The target is a transcriptional regulatory protein from Clostridium, possibly a single domain of it.

Target sequence: MRERIRYMRAIYSLTQKEIGNALGCAKQYITNIEKNRVNATDEKLEEILLITVKLGEAKKHGNFDEIMQELINTRKEIIEKEK

Starting binder: NNSANGGETPEEDLQWKLSALRPMLEKMKELKAELERQGLSKKVVKGLSDMMAQVEKLLSDEENVDEAELDRLLDASADIIEAAQGVIAEADAQ

The two are predicted to dock like this:
Amino acid sequence: MRERIRYMRAIYSLTQKEIGNALGCAKQYITNIEKNRVNATDEKLEEILLITVKLGEAKKHGNFDEIMQELINTRKEIIEKEK
Amino acid sequence: NNSANGGETPEEDLQWKLSALRPMLEKMKELKAELERQGLSKKVVKGLSDMMAQVEKLLSDEENVDEAELDRLLDASADIIEAAQGVIAEADAQ
Repeated sequence: MRERIRYMRAIYSLTQKEIGNALGCAKQYITNIEKNRVNATDEKLEEILLITVKLGEAKKHGNFDEIMQELINTRKEIIEKEK
Repeated sequence: NNSANGGETPEEDLQWKLSALRPMLEKMKELKAELERQGLSKKVVKGLSDMMAQVEKLLSDEENVDEAELDRLLDASADIIEAAQGVIAEADAQ
């Protein structure tokens, strides 16, 4: 699973920072995930892989900035509702 | 219960790796062409050419794939792709 994230990120020309921005986590967390330095559930790993693919497809279709902003805004809306 | 075959058998894992290697090959072709078009980094161009040849050879004989070789090529392809992307990104920033 972890190696799949790295390979898909390479295929889509994505940086670890871009993945982290979409997930709301530090770039270093993505680095540690790929290098198997931190524990993560299969559910978390699948989430990271899905985000990688979603951003990758957005890059191919010219939608990267739009999709990235949508992901960021969705997290902001969830955080605001918790208040 | 085909939902249970999420790539966990040795054959499913092998097929996933082969399926990932093909788009990696296509990415390497794209990066090599771009580096050549811009006249960038002959070292990385050679690295891409060498890796592409090895990947093409492996993909031409999928029935006899050595798993250790496949794993090595996946990792090496990811390495050279990241290097090529870095070279292009640096040049575009100038």

All structures here were predicted, and every effect on binding was assessed from those models rather than measured.

## Step 1: Asp13Gln

Asp13Gln, in the binder's first helix, left computed binding about unchanged. The aspartate had formed a salt bridge with target Arg4, which the neutral glutamine only grazed. Binder Glu82 also came close to the like-charged target Glu34. The salt bridge seemed dispensable, but with nothing gained, the starting design remained the reference.

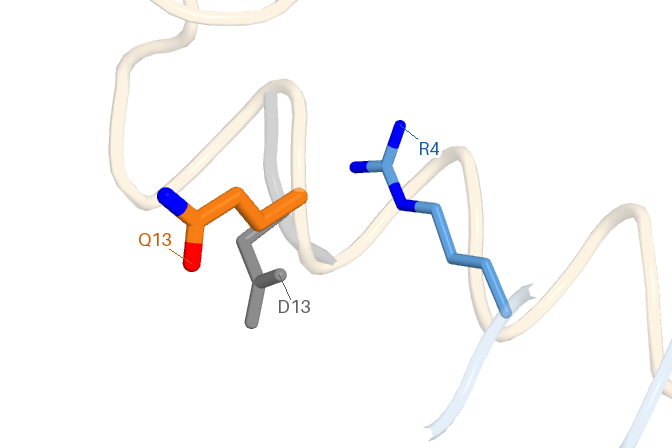
Asp13Gln beside target Arg4, with the old side chain in gray, the new one in orange and target residues in blue. The close-ups each come from a single predicted structure, whose polar contacts are dashed; the discussion ignores those that don't recur across predictions.

## Step 2: Lys17Tyr

With Lys17Tyr, also in helix 1, computed binding went down. The lysine had made no consistent contact with the target, and the tyrosine variant could not be docked with confidence, so the contacts offer no explanation. The substitution was dropped.

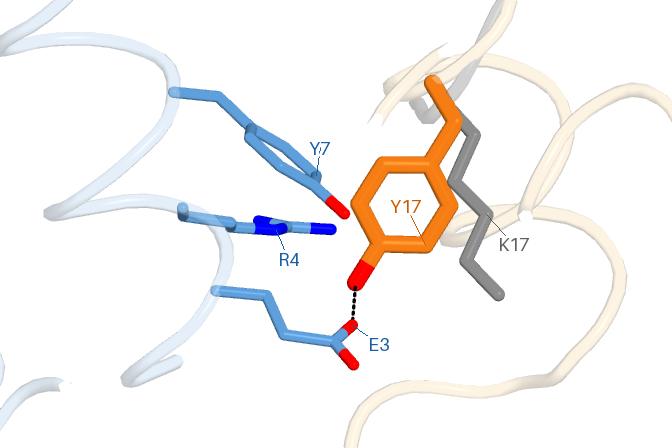
Lys17Tyr, shown with target Glu3, Arg4 and Tyr7.

## Step 3: Pro23Met

The modelled interface improved greatly with Pro23Met. At this helix 1 position, proline had rested against target Ile11 alone, whereas methionine also reached Met8 and Tyr12. Its long, flexible, nonpolar side chain probably covered this hydrophobic patch more fully. Removing a proline, which cannot donate a backbone hydrogen bond, may also have steadied the helix. This variant became the reference.

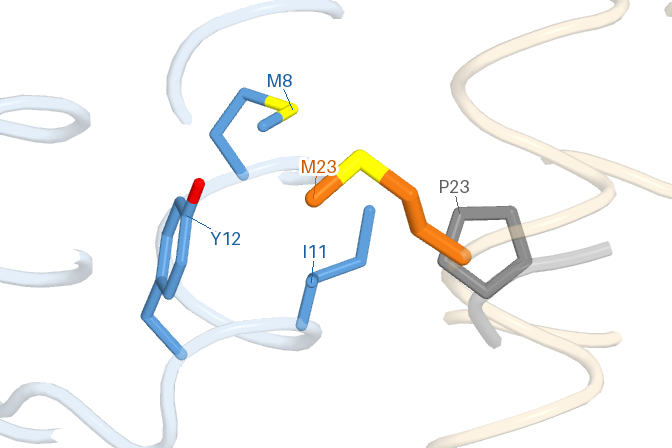
Pro23Met, shown with target Met8, Ile11 and Tyr12.

## Step 4: Met24Gln

One position along, Met24Gln was predicted to weaken binding. Methionine had lain against target Tyr7 and Ile11, and glutamine retained only the Ile11 contact. The two side chains are similar in length, so the polar amide was probably a poor substitute for a thioether beside the aromatic ring. Met24 stayed.

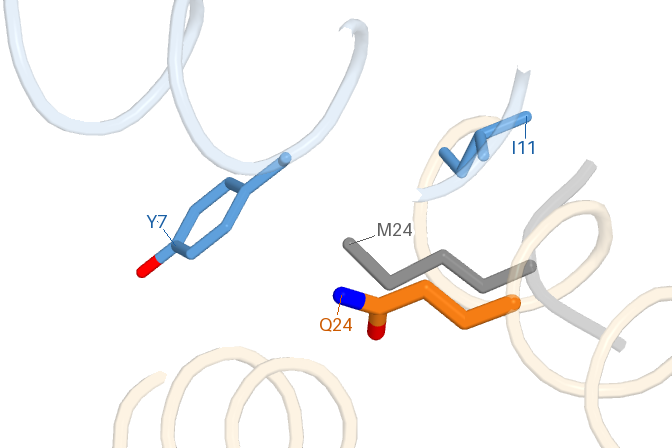
Met24Gln, shown with target Tyr7 and Ile11.

## Step 5: Asp13Phe

Asp13Phe was computed to be unfavorable and was discarded. The salt bridge to target Arg4 gave way to packing between the phenyl ring and that arginine. Since glutamine had lost the same bridge without a clear cost, the missing charge is an incomplete explanation. More likely, this position tolerated a polar side chain better than a bulky hydrophobic one.

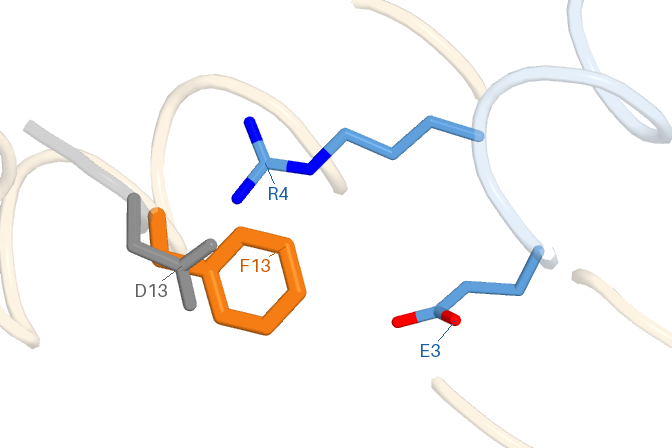
Asp13Phe, shown with target Glu3 and Arg4.

## Step 6: Ala20Val

Computed binding fell with Ala20Val, in helix 1. Alanine had only brushed target Ile11, while valine pressed against Tyr7. The new contact may have reflected crowding more than a good fit, and valine's β-branched shape is also less suited to a helix. The reference kept its alanine.

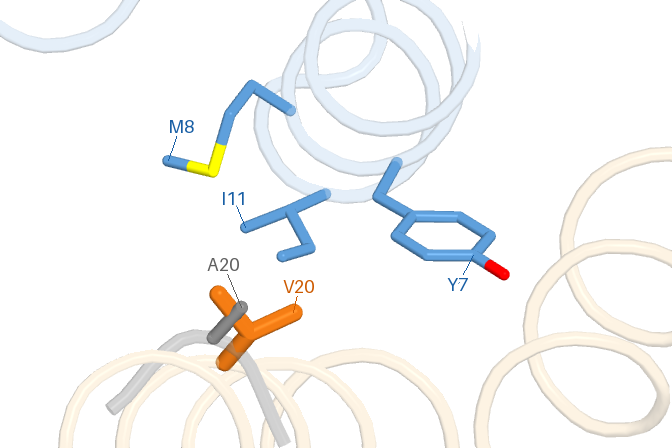
Ala20Val, shown with target Tyr7, Met8 and Ile11.

## Step 7: Ala20Met

Ala20Met made the modelled interface deteriorate sharply and was rejected. Methionine contacted target Tyr7, Met8 and Ile11, far more than alanine's light touch on Ile11. Because methionine is comfortable in helices, size is a better shared explanation for this result and valine's than helix preference. A larger side chain here may keep the surrounding residues from settling onto the target.

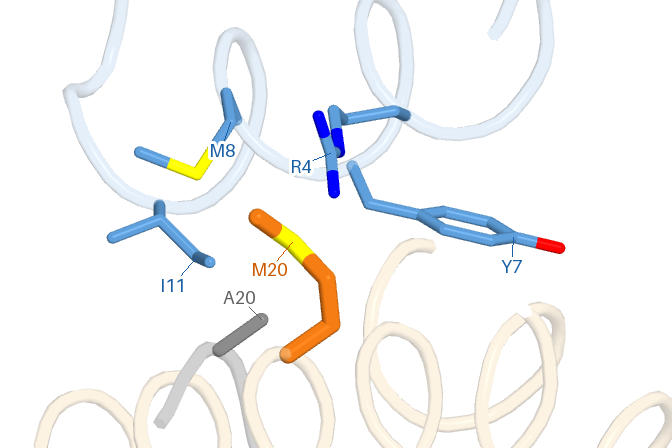
Ala20Met, shown with target Arg4, Tyr7, Met8 and Ile11.

## Step 8: Ala20Leu

Ala20Leu was predicted to be very harmful. Leucine lay against target Arg4, Tyr7 and Met8, but binder Trp16, a turn away, lost its hold on Tyr7 and Met8. A new salt bridge between binder Asp75 and target Arg6 did not make up the difference. The leucine apparently competed with the tryptophan for the same surface, supporting the idea that position 20 has little spare room. Ala20 was retained.

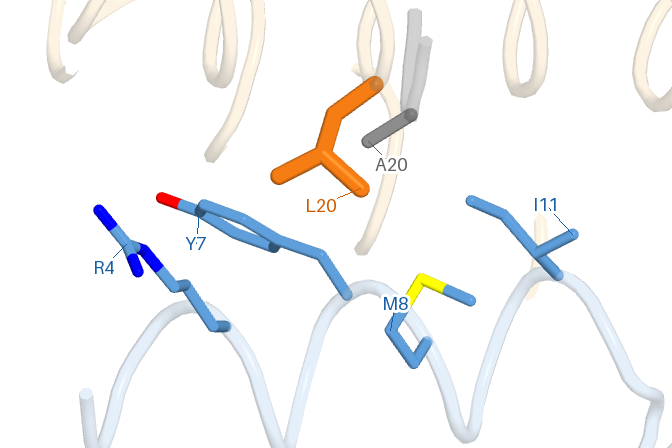
Ala20Leu, shown with target Arg4, Tyr7, Met8 and Ile11.

## Step 9: Gln85Leu

In the binder's third helix, Gln85Leu was predicted to be harmless, though no real help. Glutamine had hydrogen-bonded to the backbone of target Ala10 and to Ser13, a loop residue that it also leaned against. Leucine preserved only the packing on Ser13. Those hydrogen bonds may have been worth little overall, as often happens when water can replace them. The reference was unchanged.

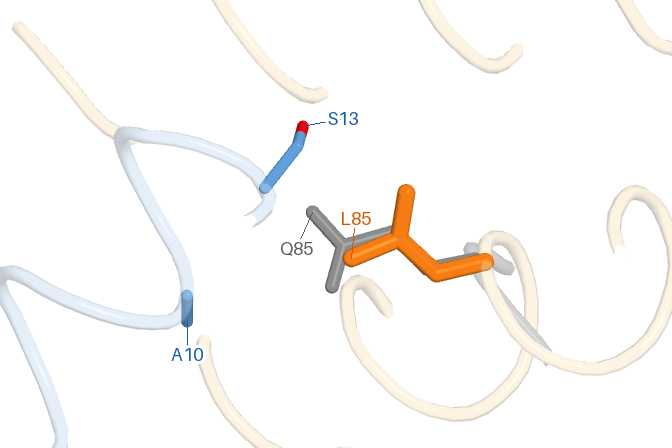
Gln85Leu, shown with target Ala10 and Ser13.

## Step 10: Glu8Asp

Glu8Asp, in the loop before the binder's first helix, had no appreciable effect on computed binding. Both acids formed a salt bridge with target Arg4. The loop and the long arginine were presumably flexible enough to accommodate a side chain shorter by one methylene. Glu8 was left in place.

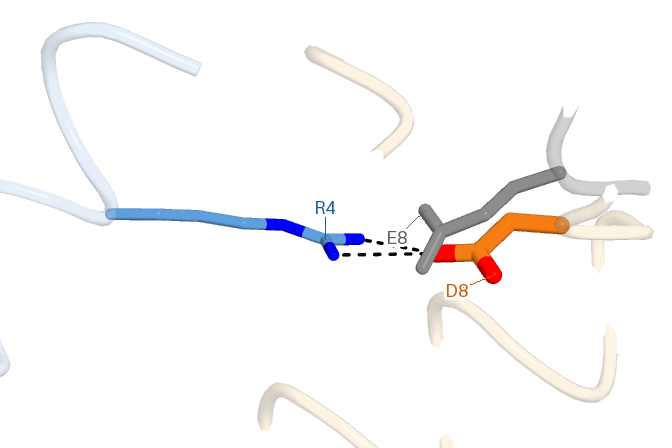
Glu8Asp, shown with target Arg4.

## Step 11: Ala78Gly

The modelled interface deteriorated with Ala78Gly, in helix 3. Alanine's methyl group had sat against target Tyr7, and glycine made no lasting contact with the target. Losing that small nonpolar contact could account for the result, as could glycine's tendency to loosen a helix. The substitution was not kept.

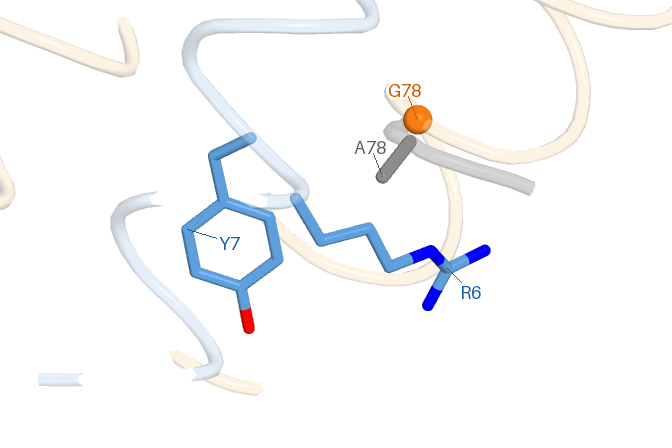
Ala78Gly, shown with target Arg6 and Tyr7.

## Step 12: Ala78Trp

Computed binding dropped steeply with Ala78Trp. Where alanine had nestled against target Tyr7, tryptophan gave no reliable binding pose, so its contacts cannot be interpreted. Taken with the glycine result, this suggests a space that suits a methyl group but cannot hold an indole ring. Ala78 stayed.

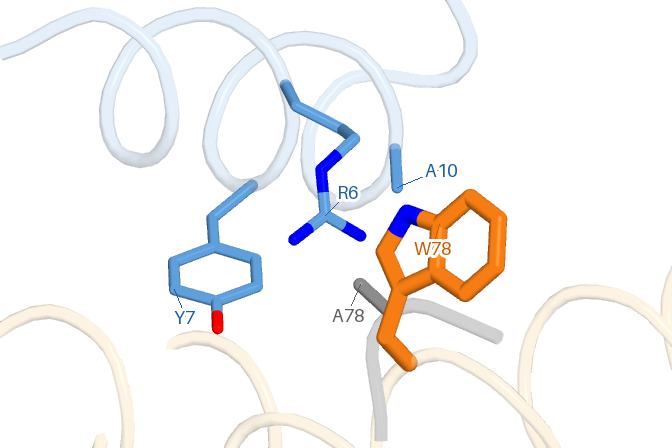
Ala78Trp, shown with target Arg6, Tyr7 and Ala10.

## Step 13: Leu74Phe

Leu74Phe, a turn earlier in helix 3, was computed to be strongly unfavorable and was set aside. Leucine had been in contact with target Tyr7, while the phenylalanine variant had no dependable placement on the target. Both residues are hydrophobic, so the larger, rigid ring may simply have been the wrong shape, although the uncertain model cannot confirm this.

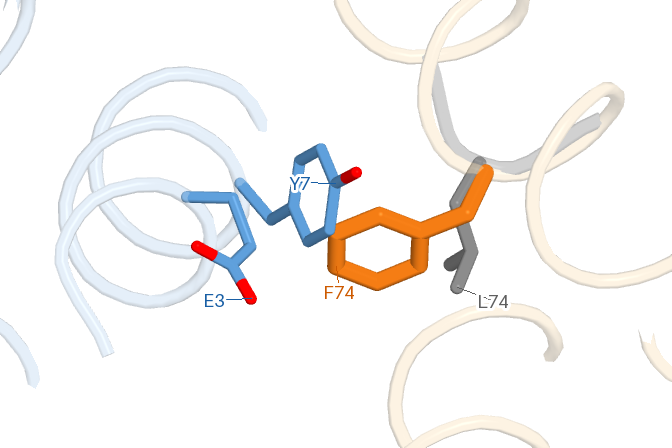
Leu74Phe, with the variant laid onto the earlier design's pose, shown with target Glu3 and Tyr7.

## Step 14: Leu74Tyr

Leu74Tyr was predicted to weaken binding severely. Again, a design with leucine against target Tyr7 turned into one whose pose was uncertain. Adding a hydroxyl to the ring brought no rescue, which points to aromatic bulk as the likely problem in both variants. Leu74 remained in the reference.

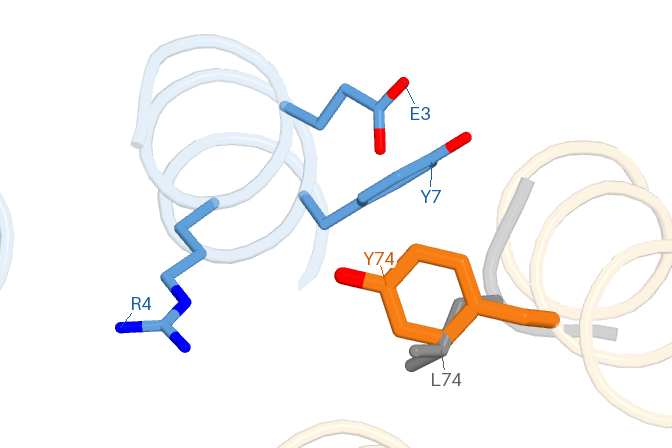
Leu74Tyr, shown with target Glu3, Arg4 and Tyr7.

## Step 15: Asp71Trp

Computed binding declined with Asp71Trp, also in helix 3. Aspartate had made only glancing contact with target Tyr7, and tryptophan merely skimmed Glu3 and Tyr7. These marginal contacts explain little, though a large hydrophobic ring with nowhere to bury itself may have been a liability. The aspartate was kept.

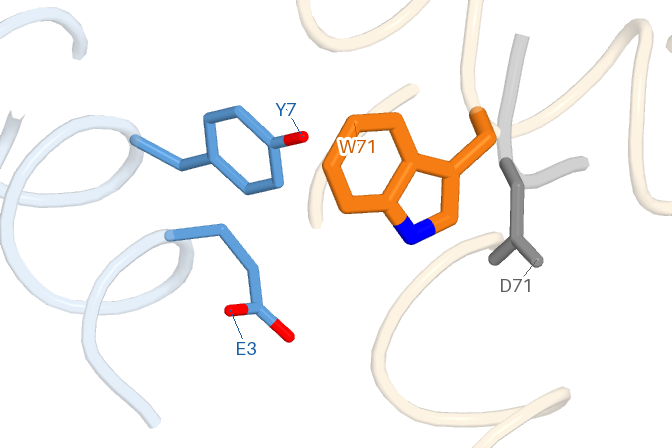
Asp71Trp, shown with target Glu3 and Tyr7.

## Step 16: Glu82Phe

Glu82Phe, in helix 3, was predicted to strengthen binding. Glutamate had formed salt bridges with target Arg6 and Arg9. Phenylalanine instead lay against both arginines and Ala10, while binder Asp75 gained a salt bridge to Arg6. Arginine offers an aliphatic stalk and a flat, charged head, both of which can suit an aromatic ring. That packing, together with the new partner for Arg6, probably outweighed the lost bridges. The variant became the reference.

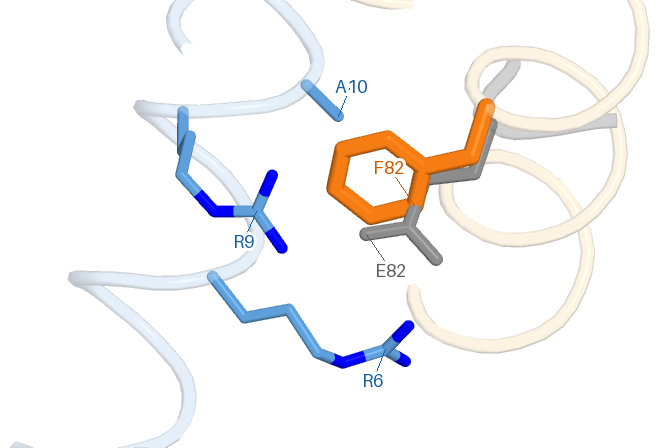
Glu82Phe, shown with target Arg6, Arg9 and Ala10.

## The resulting design

The best design overall was Pro23Met/Glu82Phe. Its computed binding was far better than that of the starting binder, and its interface was predicted with confidence.

Final binder: NNSANGGETPEEDLQWKLSALRMMLEKMKELKAELERQGLSKKVVKGLSDMMAQVEKLLSDEENVDEAELDRLLDASADIIFAAQGVIAEADAQ

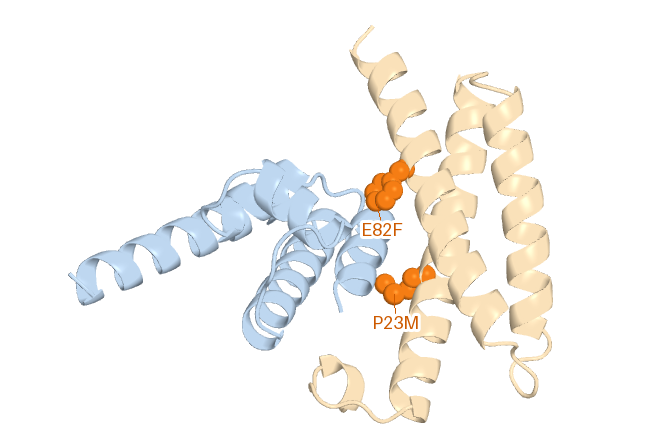
The whole final complex, with the target in pale blue, the binder in pale orange and the side chains that differ from the start as orange spheres.

## What the predictions favor

The modelled site centered on the target's helical stretch from Arg4 to Tyr12, plus Ser13 in the adjoining loop. The predictions favor covering its nonpolar surface with long, flexible side chains: binder Met23 against target Met8 and Ile11, and binder Met24 against target Tyr7 and Ile11. They also favor an aromatic ring at binder position 82, over target Arg6, Arg9 and Ala10. Binder Trp16 lay across target Arg4, Tyr7 and Met8, and binder Ile81 against target Ala10, though neither was substituted.

Around target Tyr7, fit appeared to matter more than added contact. The models favor alanine at binder positions 20 and 78 and leucine at 74. They argue against enlarging position 20, putting glycine or tryptophan at 78, introducing glutamine at 24, or placing aromatic rings at 13, 17, 71 or 74.

Polar contacts completed the interface. Binder Glu8 and Asp13 paired with target Arg4, and binder Asp75 and Asp79 with target Arg6, with Asp75 also hydrogen-bonding to Tyr7. Binder Lys27 and Gln85 hydrogen-bonded to target Ser13 and the nearby backbone. Some of these positions were forgiving, accepting aspartate at 8, glutamine at 13 or leucine at 85 with little predicted change. Overall, the predictions favor extending hydrophobic packing at positions 23 and 82 while preserving the close fit around target Tyr7.